An antibody Fv against acyl carrier protein

Our target is acyl carrier protein, the small protein that holds growing chains during fatty acid synthesis. The site is largely helical and rich in acidic side chains, with some hydrophobic ones among them.

The target sequence: MDNVADRVKKVVVEQLGVNEDEVTNEASFVDDLGADSLDTVELVMALEEEFDCEIPDEEAEKIATVQQAIDYVSAHIPAKDA

The starting Fv: VH: QVQLQETGGGLVQPGASMKLSCKASGFDFSYYAMYWVRQRPGQGLEWVAWISASGEGTDYNDKVKGRATITRDTSSNTAYLQMSSLTSEDTAVYYCARGHRGLRYWGQGTTVTVSS VL: DIVLTQTPLTLPVSPGQRATISCRASQSLSRLGLNALQWYQQKPGQPPKLLVYWASRLESGVPARFSGSGSGTDFTLTIHPVEPEDFATYFCQQRLTRRRTFGGGTKLEIK

Here is the predicted structure of the unmutated complex.
Amino acid sequence: MDNVADRVKKVVVEQLGVNEDEVTNEASFVDDLGADSLDTVELVMALEEEFDCEIPDEEAEKIATVQQAIDYVSAHIPAKDA
Amino acid sequence: QVQLQETGGGLVQPGASMKLSCKASGFDFSYYAMYWVRQRPGQGLEWVAWISASGEGTDYNDKVKGRATITRDTSSNTAYLQMSSLTSEDTAVYYCARGHRGLRYWGQGTTVTVSS
Amino acid sequence: DIVLTQTPLTLPVSPGQRATISCRASQSLSRLGLNALQWYQQKPGQPPKLLVYWASRLESGVPARFSGSGSGTDFTLTIHPVEPEDFATYFCQQRLTRRRTFGGGTKLEIK
């Protein structure tokens, strides 16, 4: 089973201190979930840790929504555990 | 209030194994990565192991890789560090710490002494 | 791994004076315009206590006499004025990677 989306949402809940129900795929980190610039850097680094992936600065700047984070991680990790 | 409490330290013989526990309370354990950090007598701090919040990712200091296993049990809010083939170099105070946003919360530590 | 080198190893100061502790990283700690370095205070028999995060931001409850500065590979913790409760060991720690490496420590001693 692929659980990338669930793991991404778990990171978002922890890093931003939001309720699980607020973390929809379409949610914007800044506009919908209340992230400031420090929160977004923390979030990017937490995603790199969780998935053992690299997110270059120029790609990190493009990740503004939960779905964009899921898409990036899904495209940049090799295999997933169930 | 965030609390972490390590147990399982003590005197062990060289070549033996140990298993340390870190009991967490005051936060939702399932959302946080956990770290083990140790401090040898009179020396600095040394990262030992990391486990992701999901439990699917682990990583180890090269000095312990191959003989250390970090695990977690969300039903008991406890993280574990198991190490085998202990030597005097492993004598230290072992701390657990909660990940994310740096290592802000630490336990009080448990002392492991590996004597000849 | 990222190596952090702290200087000095021992820093004797008198209460009321300025203490300056240096941390040098083996590679840049810059990420997205911020520096991934933290400072900790540790007293005997206690776990480390976070003082400064992201190189220059004070943790809640830490007195304003502590300040962090620096960027890239060179970082400084300054204590001014030094108070009697500040005599302790201080560590820098990088968080650029999950393999959290620490500096070797600087022991602040009463002169």

We number sequentially along each chain. Binder residues carry VH or VL, and bare residue names belong to the target. Every structure and binding change here is computed from modelled interfaces, not measured.

1. Here VH S54R + VH R101V + VL L32R is predicted to lower binding sharply. Beforehand, VH S54 hydrogen-bonds to E50, VH R101 pairs with D39, and VL L32 lies against V41, V44, D57 and A60. The mutant has no reliable pose, so we cannot read its contacts. A charge in that partly hydrophobic leucine site may be costly, but we cannot separate the swaps. We keep the starting design.

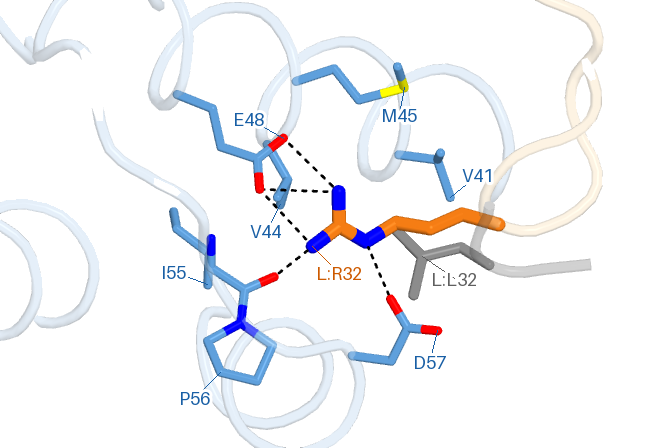
VL L32R near V41, V44 and D57, with the old side chain gray, the new one orange and target residues blue. Throughout, dashed lines are the polar contacts of just the one model drawn; the description keeps to bonds found in a majority of the models.

2. Predicted affinity after VH S52N + VH G57S: improved. VH S52 only grazes E50, whereas asparagine rests against it and hydrogen-bonds to both its backbone and side chain. The new VH S57 brushes E50 and D52. The amide's longer reach plausibly helps, though neither swap is tested alone. This pair becomes the best design so far.

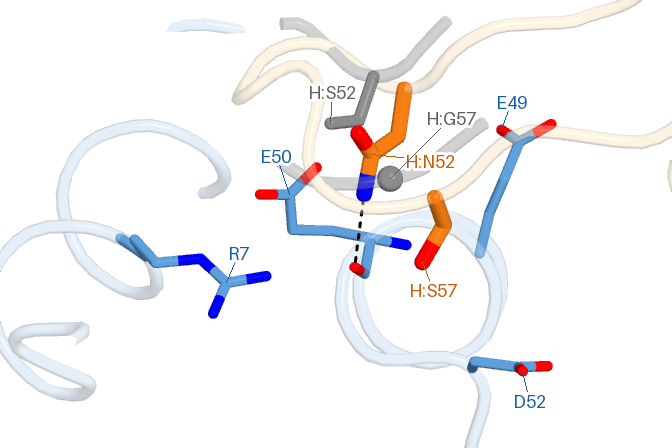
VH S52N + VH G57S beside E49, E50 and D52.

3. Computed for VH Y31D + VL L96I: essentially unaltered binding. The VH tyrosine covers K10, V13 and E14 and hydrogen-bonds to E20; aspartate trades all that for a salt bridge to K10, perhaps an even exchange. The VL swap gives up only a glancing touch on M45. We keep neither.

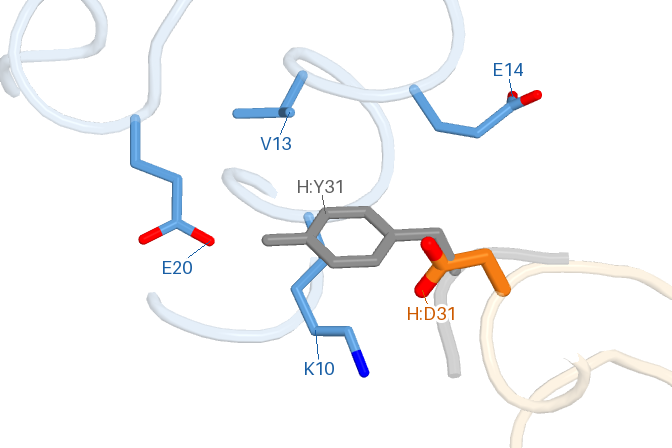
VH Y31D with K10, V13, E14 and E20.

4. Here VH Y31N keeps predicted binding steady. Asparagine loses V13 and E20, but stays against K10 and E14 and hydrogen-bonds to K10. The aromatic ring seems dispensable. The best design so far stands.

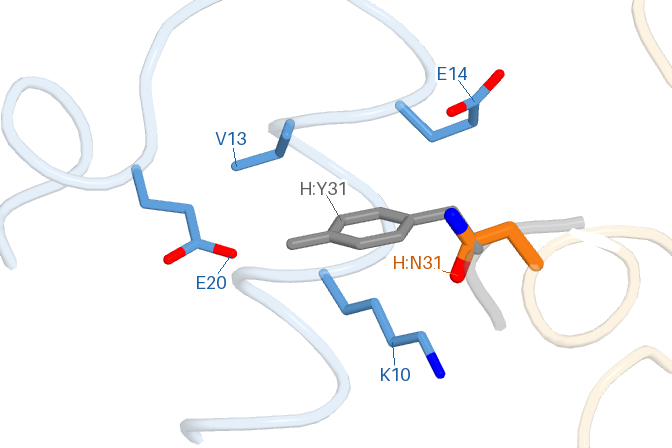
VH Y31N with K10, V13, E14 and E20.

5. Modelled affinity after VL R95K: reduced. Both side chains form a salt bridge with E42, so charge alone does not explain it. Arginine's broad guanidinium group may hold the geometry better: with lysine, hydrogen bonds from VH R101 to the Q15 backbone and from the VL L32 backbone to D57 disappear. Arginine stays.

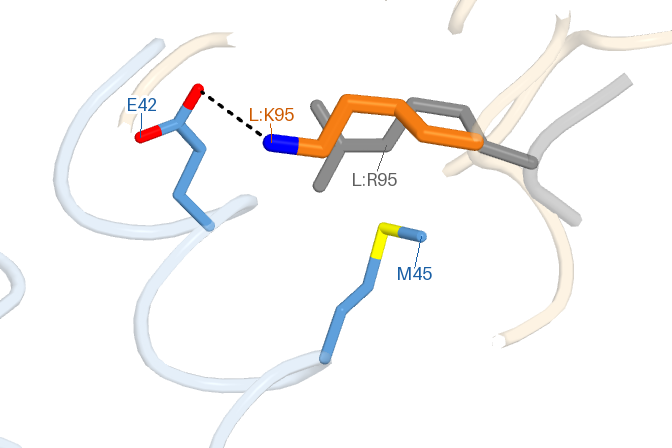
VL R95K beside E42 and M45.

6. Computed for VH S57K + VL R31H: much weaker binding. VL R31 forms salt bridges with E48 and D57 and hydrogen-bonds to the I55 backbone. Histidine, shorter and mostly neutral, manages only a hydrogen bond to E48 and contact with M45. The VH lysine reaches the F51 backbone, where serine skimmed E50 and D52. The lost salt bridges are the likelier cause, though unproven, and we drop both swaps.

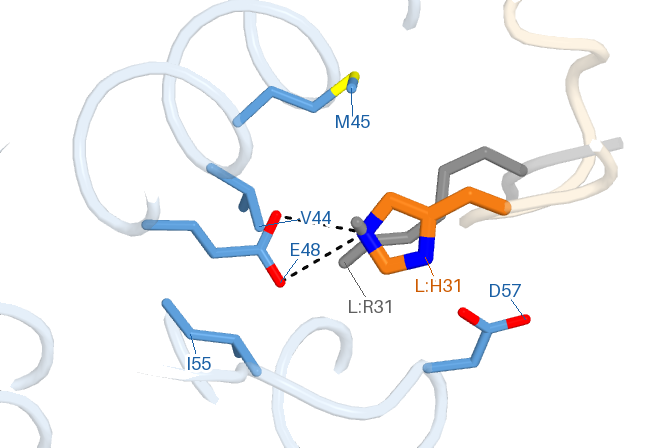
VL R31H with M45, E48, I55 and D57.

7. Here VH Y31Q + VH G99S + VH H100D leaves predicted binding about level. Glutamine retains only the tyrosine's contact with E14. Serine grazes E49 where glycine grazed E14, and aspartate loses the histidine's hold on E14. Elsewhere, VL R100 loses its E49 salt bridge while VH S57 gains a hydrogen bond to D52, and both VL R31 and VL L34 add hydrophobic contact. These may offset one another. Nothing is carried forward.

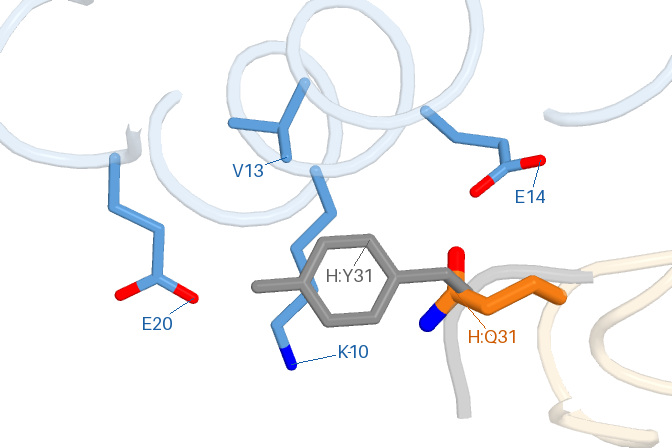
VH Y31Q with K10, V13, E14 and E20.

8. Predicted affinity after VH A53G: unchanged. The alanine's backbone hydrogen bond to E50 fades to a light touch with glycine, while VH S57 picks up a hydrogen bond to D52. The methyl group seems to matter little, and the best design so far remains.

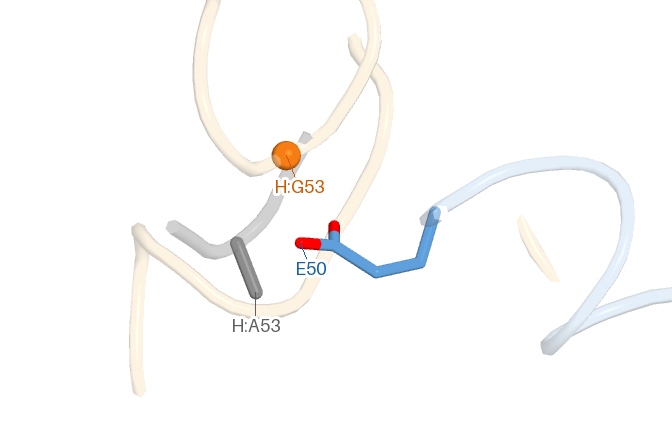
VH A53G next to E50.

9. Computed for VH Y31N + VH A53G + VH R101E: tighter binding. Asparagine again hydrogen-bonds to K10, and this time glycine preserves the backbone bond to E50. Glutamate abandons the arginine's links to D39 and Q15, and scarcely reaches E42. Meanwhile VH H100 gains contact with A46 and a backbone hydrogen bond to E49, so the loop may be resettling. The first two swaps are neutral singly, which points to VH R101E or to the combination, surprising as an added acid is on this surface. We carry all three forward.

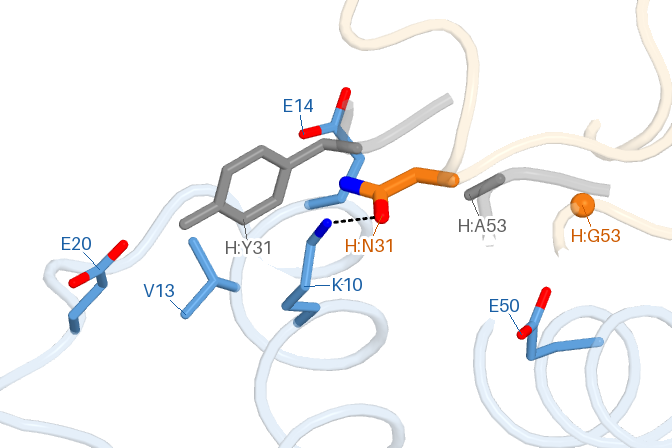
VH Y31N + VH A53G with K10, E14, E20 and E50.

10. Here VH N31S holds predicted binding steady. Serine loses the hydrogen bond to K10 but still sits against K10 and E14, again suggesting a tolerant position. We keep asparagine.

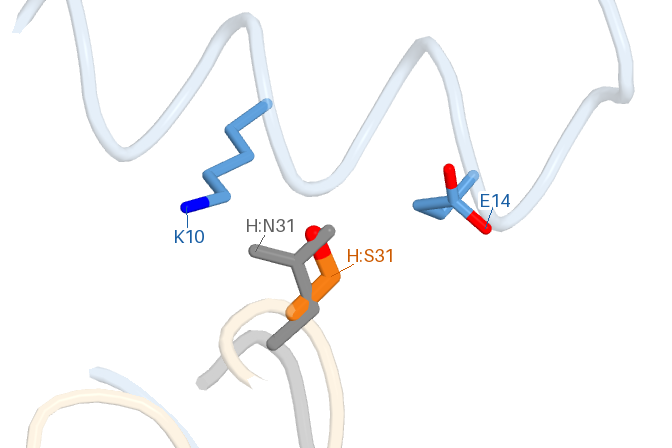
VH N31S beside K10 and E14.

11. Modelled affinity after VH T58Q: improved. Neither threonine nor glutamine makes lasting contact with the target, so the effect is presumably indirect. VH S54 gains a hydrogen bond to R7, VL R98 gains one to the E48 backbone, and VH Y35 settles against E49 as VH W50 and VH H100 ease off it. This is now the best design so far.

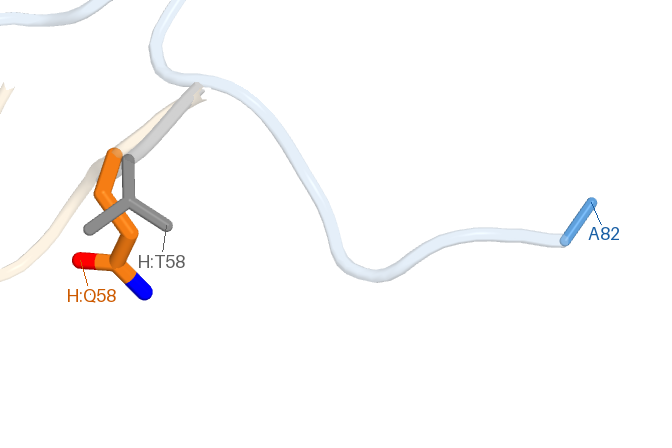
VH T58Q, shown with the target's A82.

12. Computed for VH N52D + VL L34H + VL R98Y: far weaker binding. Aspartate gains a salt bridge to R7 but loses the hydrogen bond to the E50 backbone. Histidine keeps the leucine's V41 contact and adds S37 and L38. Tyrosine replaces the arginine's salt bridges to D52 and E54, and its bonds to the E48 and C53 backbones, with just a hydrogen bond to D52. That lost network is a plausible culprit, though not isolated. We keep none of these.

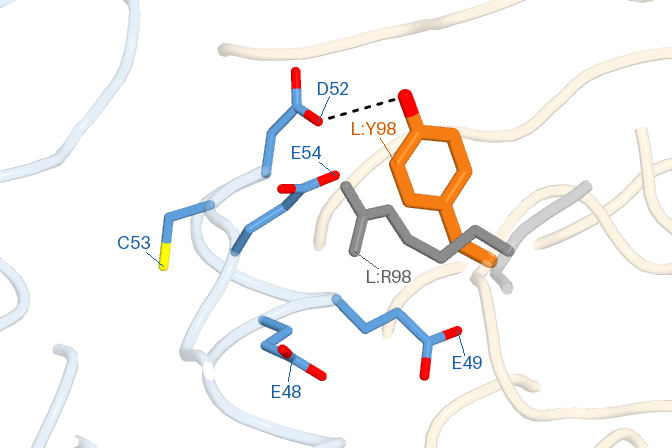
VL R98Y with E48, E49, D52, C53 and E54.

13. Here VH N52K + VL W54L lowers predicted binding steeply. Lysine lets go of E50 and only skims F51 and D52. The tryptophan spans L38, V41, E42 and M45 and hydrogen-bonds to E42; leucine reaches only L38. The pose shifts, and other VH contacts with E14 and E49 fall away. Either swap could be responsible, and both are dropped.

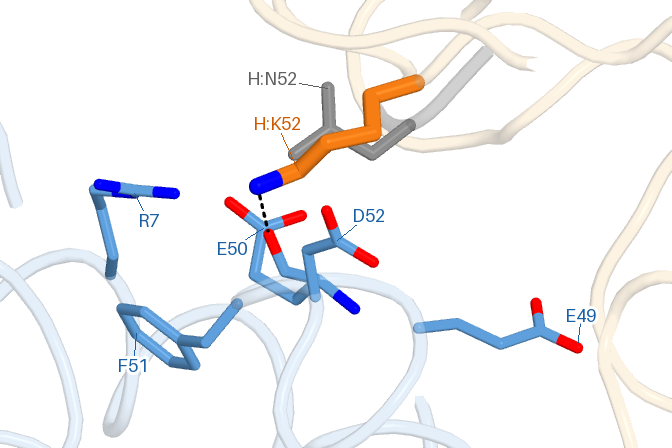
VH N52K with E50, F51 and D52.

14. Predicted affinity after VL L96F: unchanged. Both side chains only brush M45, so the larger ring apparently finds little to fill. Leucine stays.

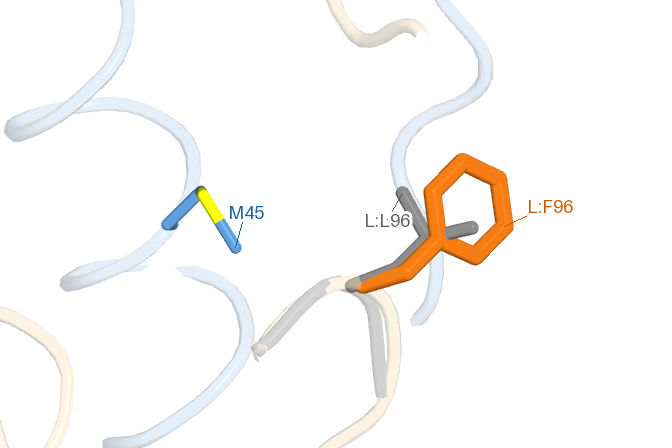
VL L96F near M45.

15. Computed for VH H100N: much the same binding. Asparagine loses the histidine's contacts with Q15 and A46 but keeps the backbone hydrogen bond to E49, suggesting that this side chain contributes little. We retain histidine.

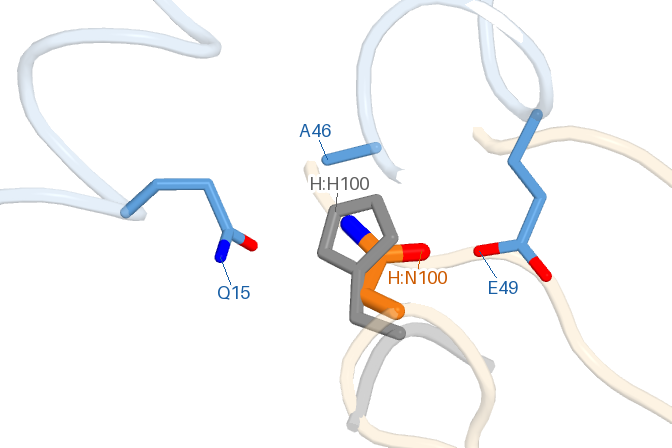
VH H100N with Q15, A46 and E49.

The best design overall is mutant 11, carrying VH Y31N + S52N + A53G + G57S + T58Q + R101E, with VL untouched. Its modelled interface is confident, and its predicted binding is far stronger than at the start.

The final Fv: VH: QVQLQETGGGLVQPGASMKLSCKASGFDFSNYAMYWVRQRPGQGLEWVAWINGSGESQDYNDKVKGRATITRDTSSNTAYLQMSSLTSEDTAVYYCARGHEGLRYWGQGTTVTVSS VL: DIVLTQTPLTLPVSPGQRATISCRASQSLSRLGLNALQWYQQKPGQPPKLLVYWASRLESGVPARFSGSGSGTDFTLTIHPVEPEDFATYFCQQRLTRRRTFGGGTKLEIK

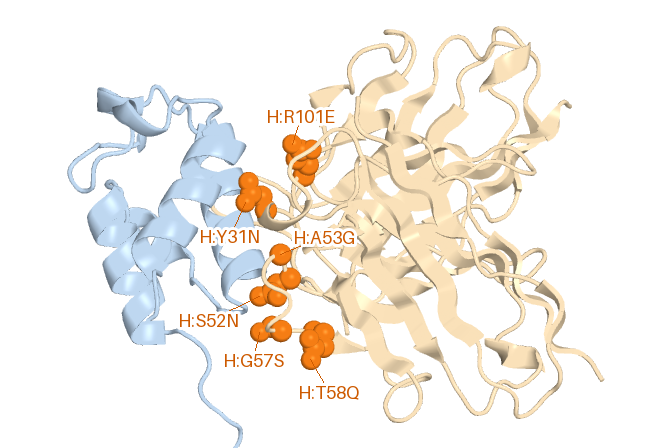
The final complex, with the target pale blue, the binder pale orange and side chains that differ from the start as orange spheres.

So what does this target want? The predictions favor arginines on VL facing its acids: VL R31 at E48 and D57, VL R95 at E42, and VL R98 at D52 and E54. They favor hydrophobic cover around V41, from a broad aromatic at VL 54 and leucine at VL 32. Of these positions, only VL 95 is tested alone, and there even lysine falls short.

On VH, they favor neutral hydrogen-bonding side chains, with VH N52 at E50, VH S57 at D52 and, indirectly, VH Q58. VH 31, VH 100 and VL 96 tolerate the swaps we try. Avoid trimming the VL arginines or tryptophan, and avoid adding positive charge simply because the target is acidic: every mutant with a newly placed positive charge is predicted to bind much more weakly, albeit alongside other swaps, while the best design gives up an arginine at VH 101.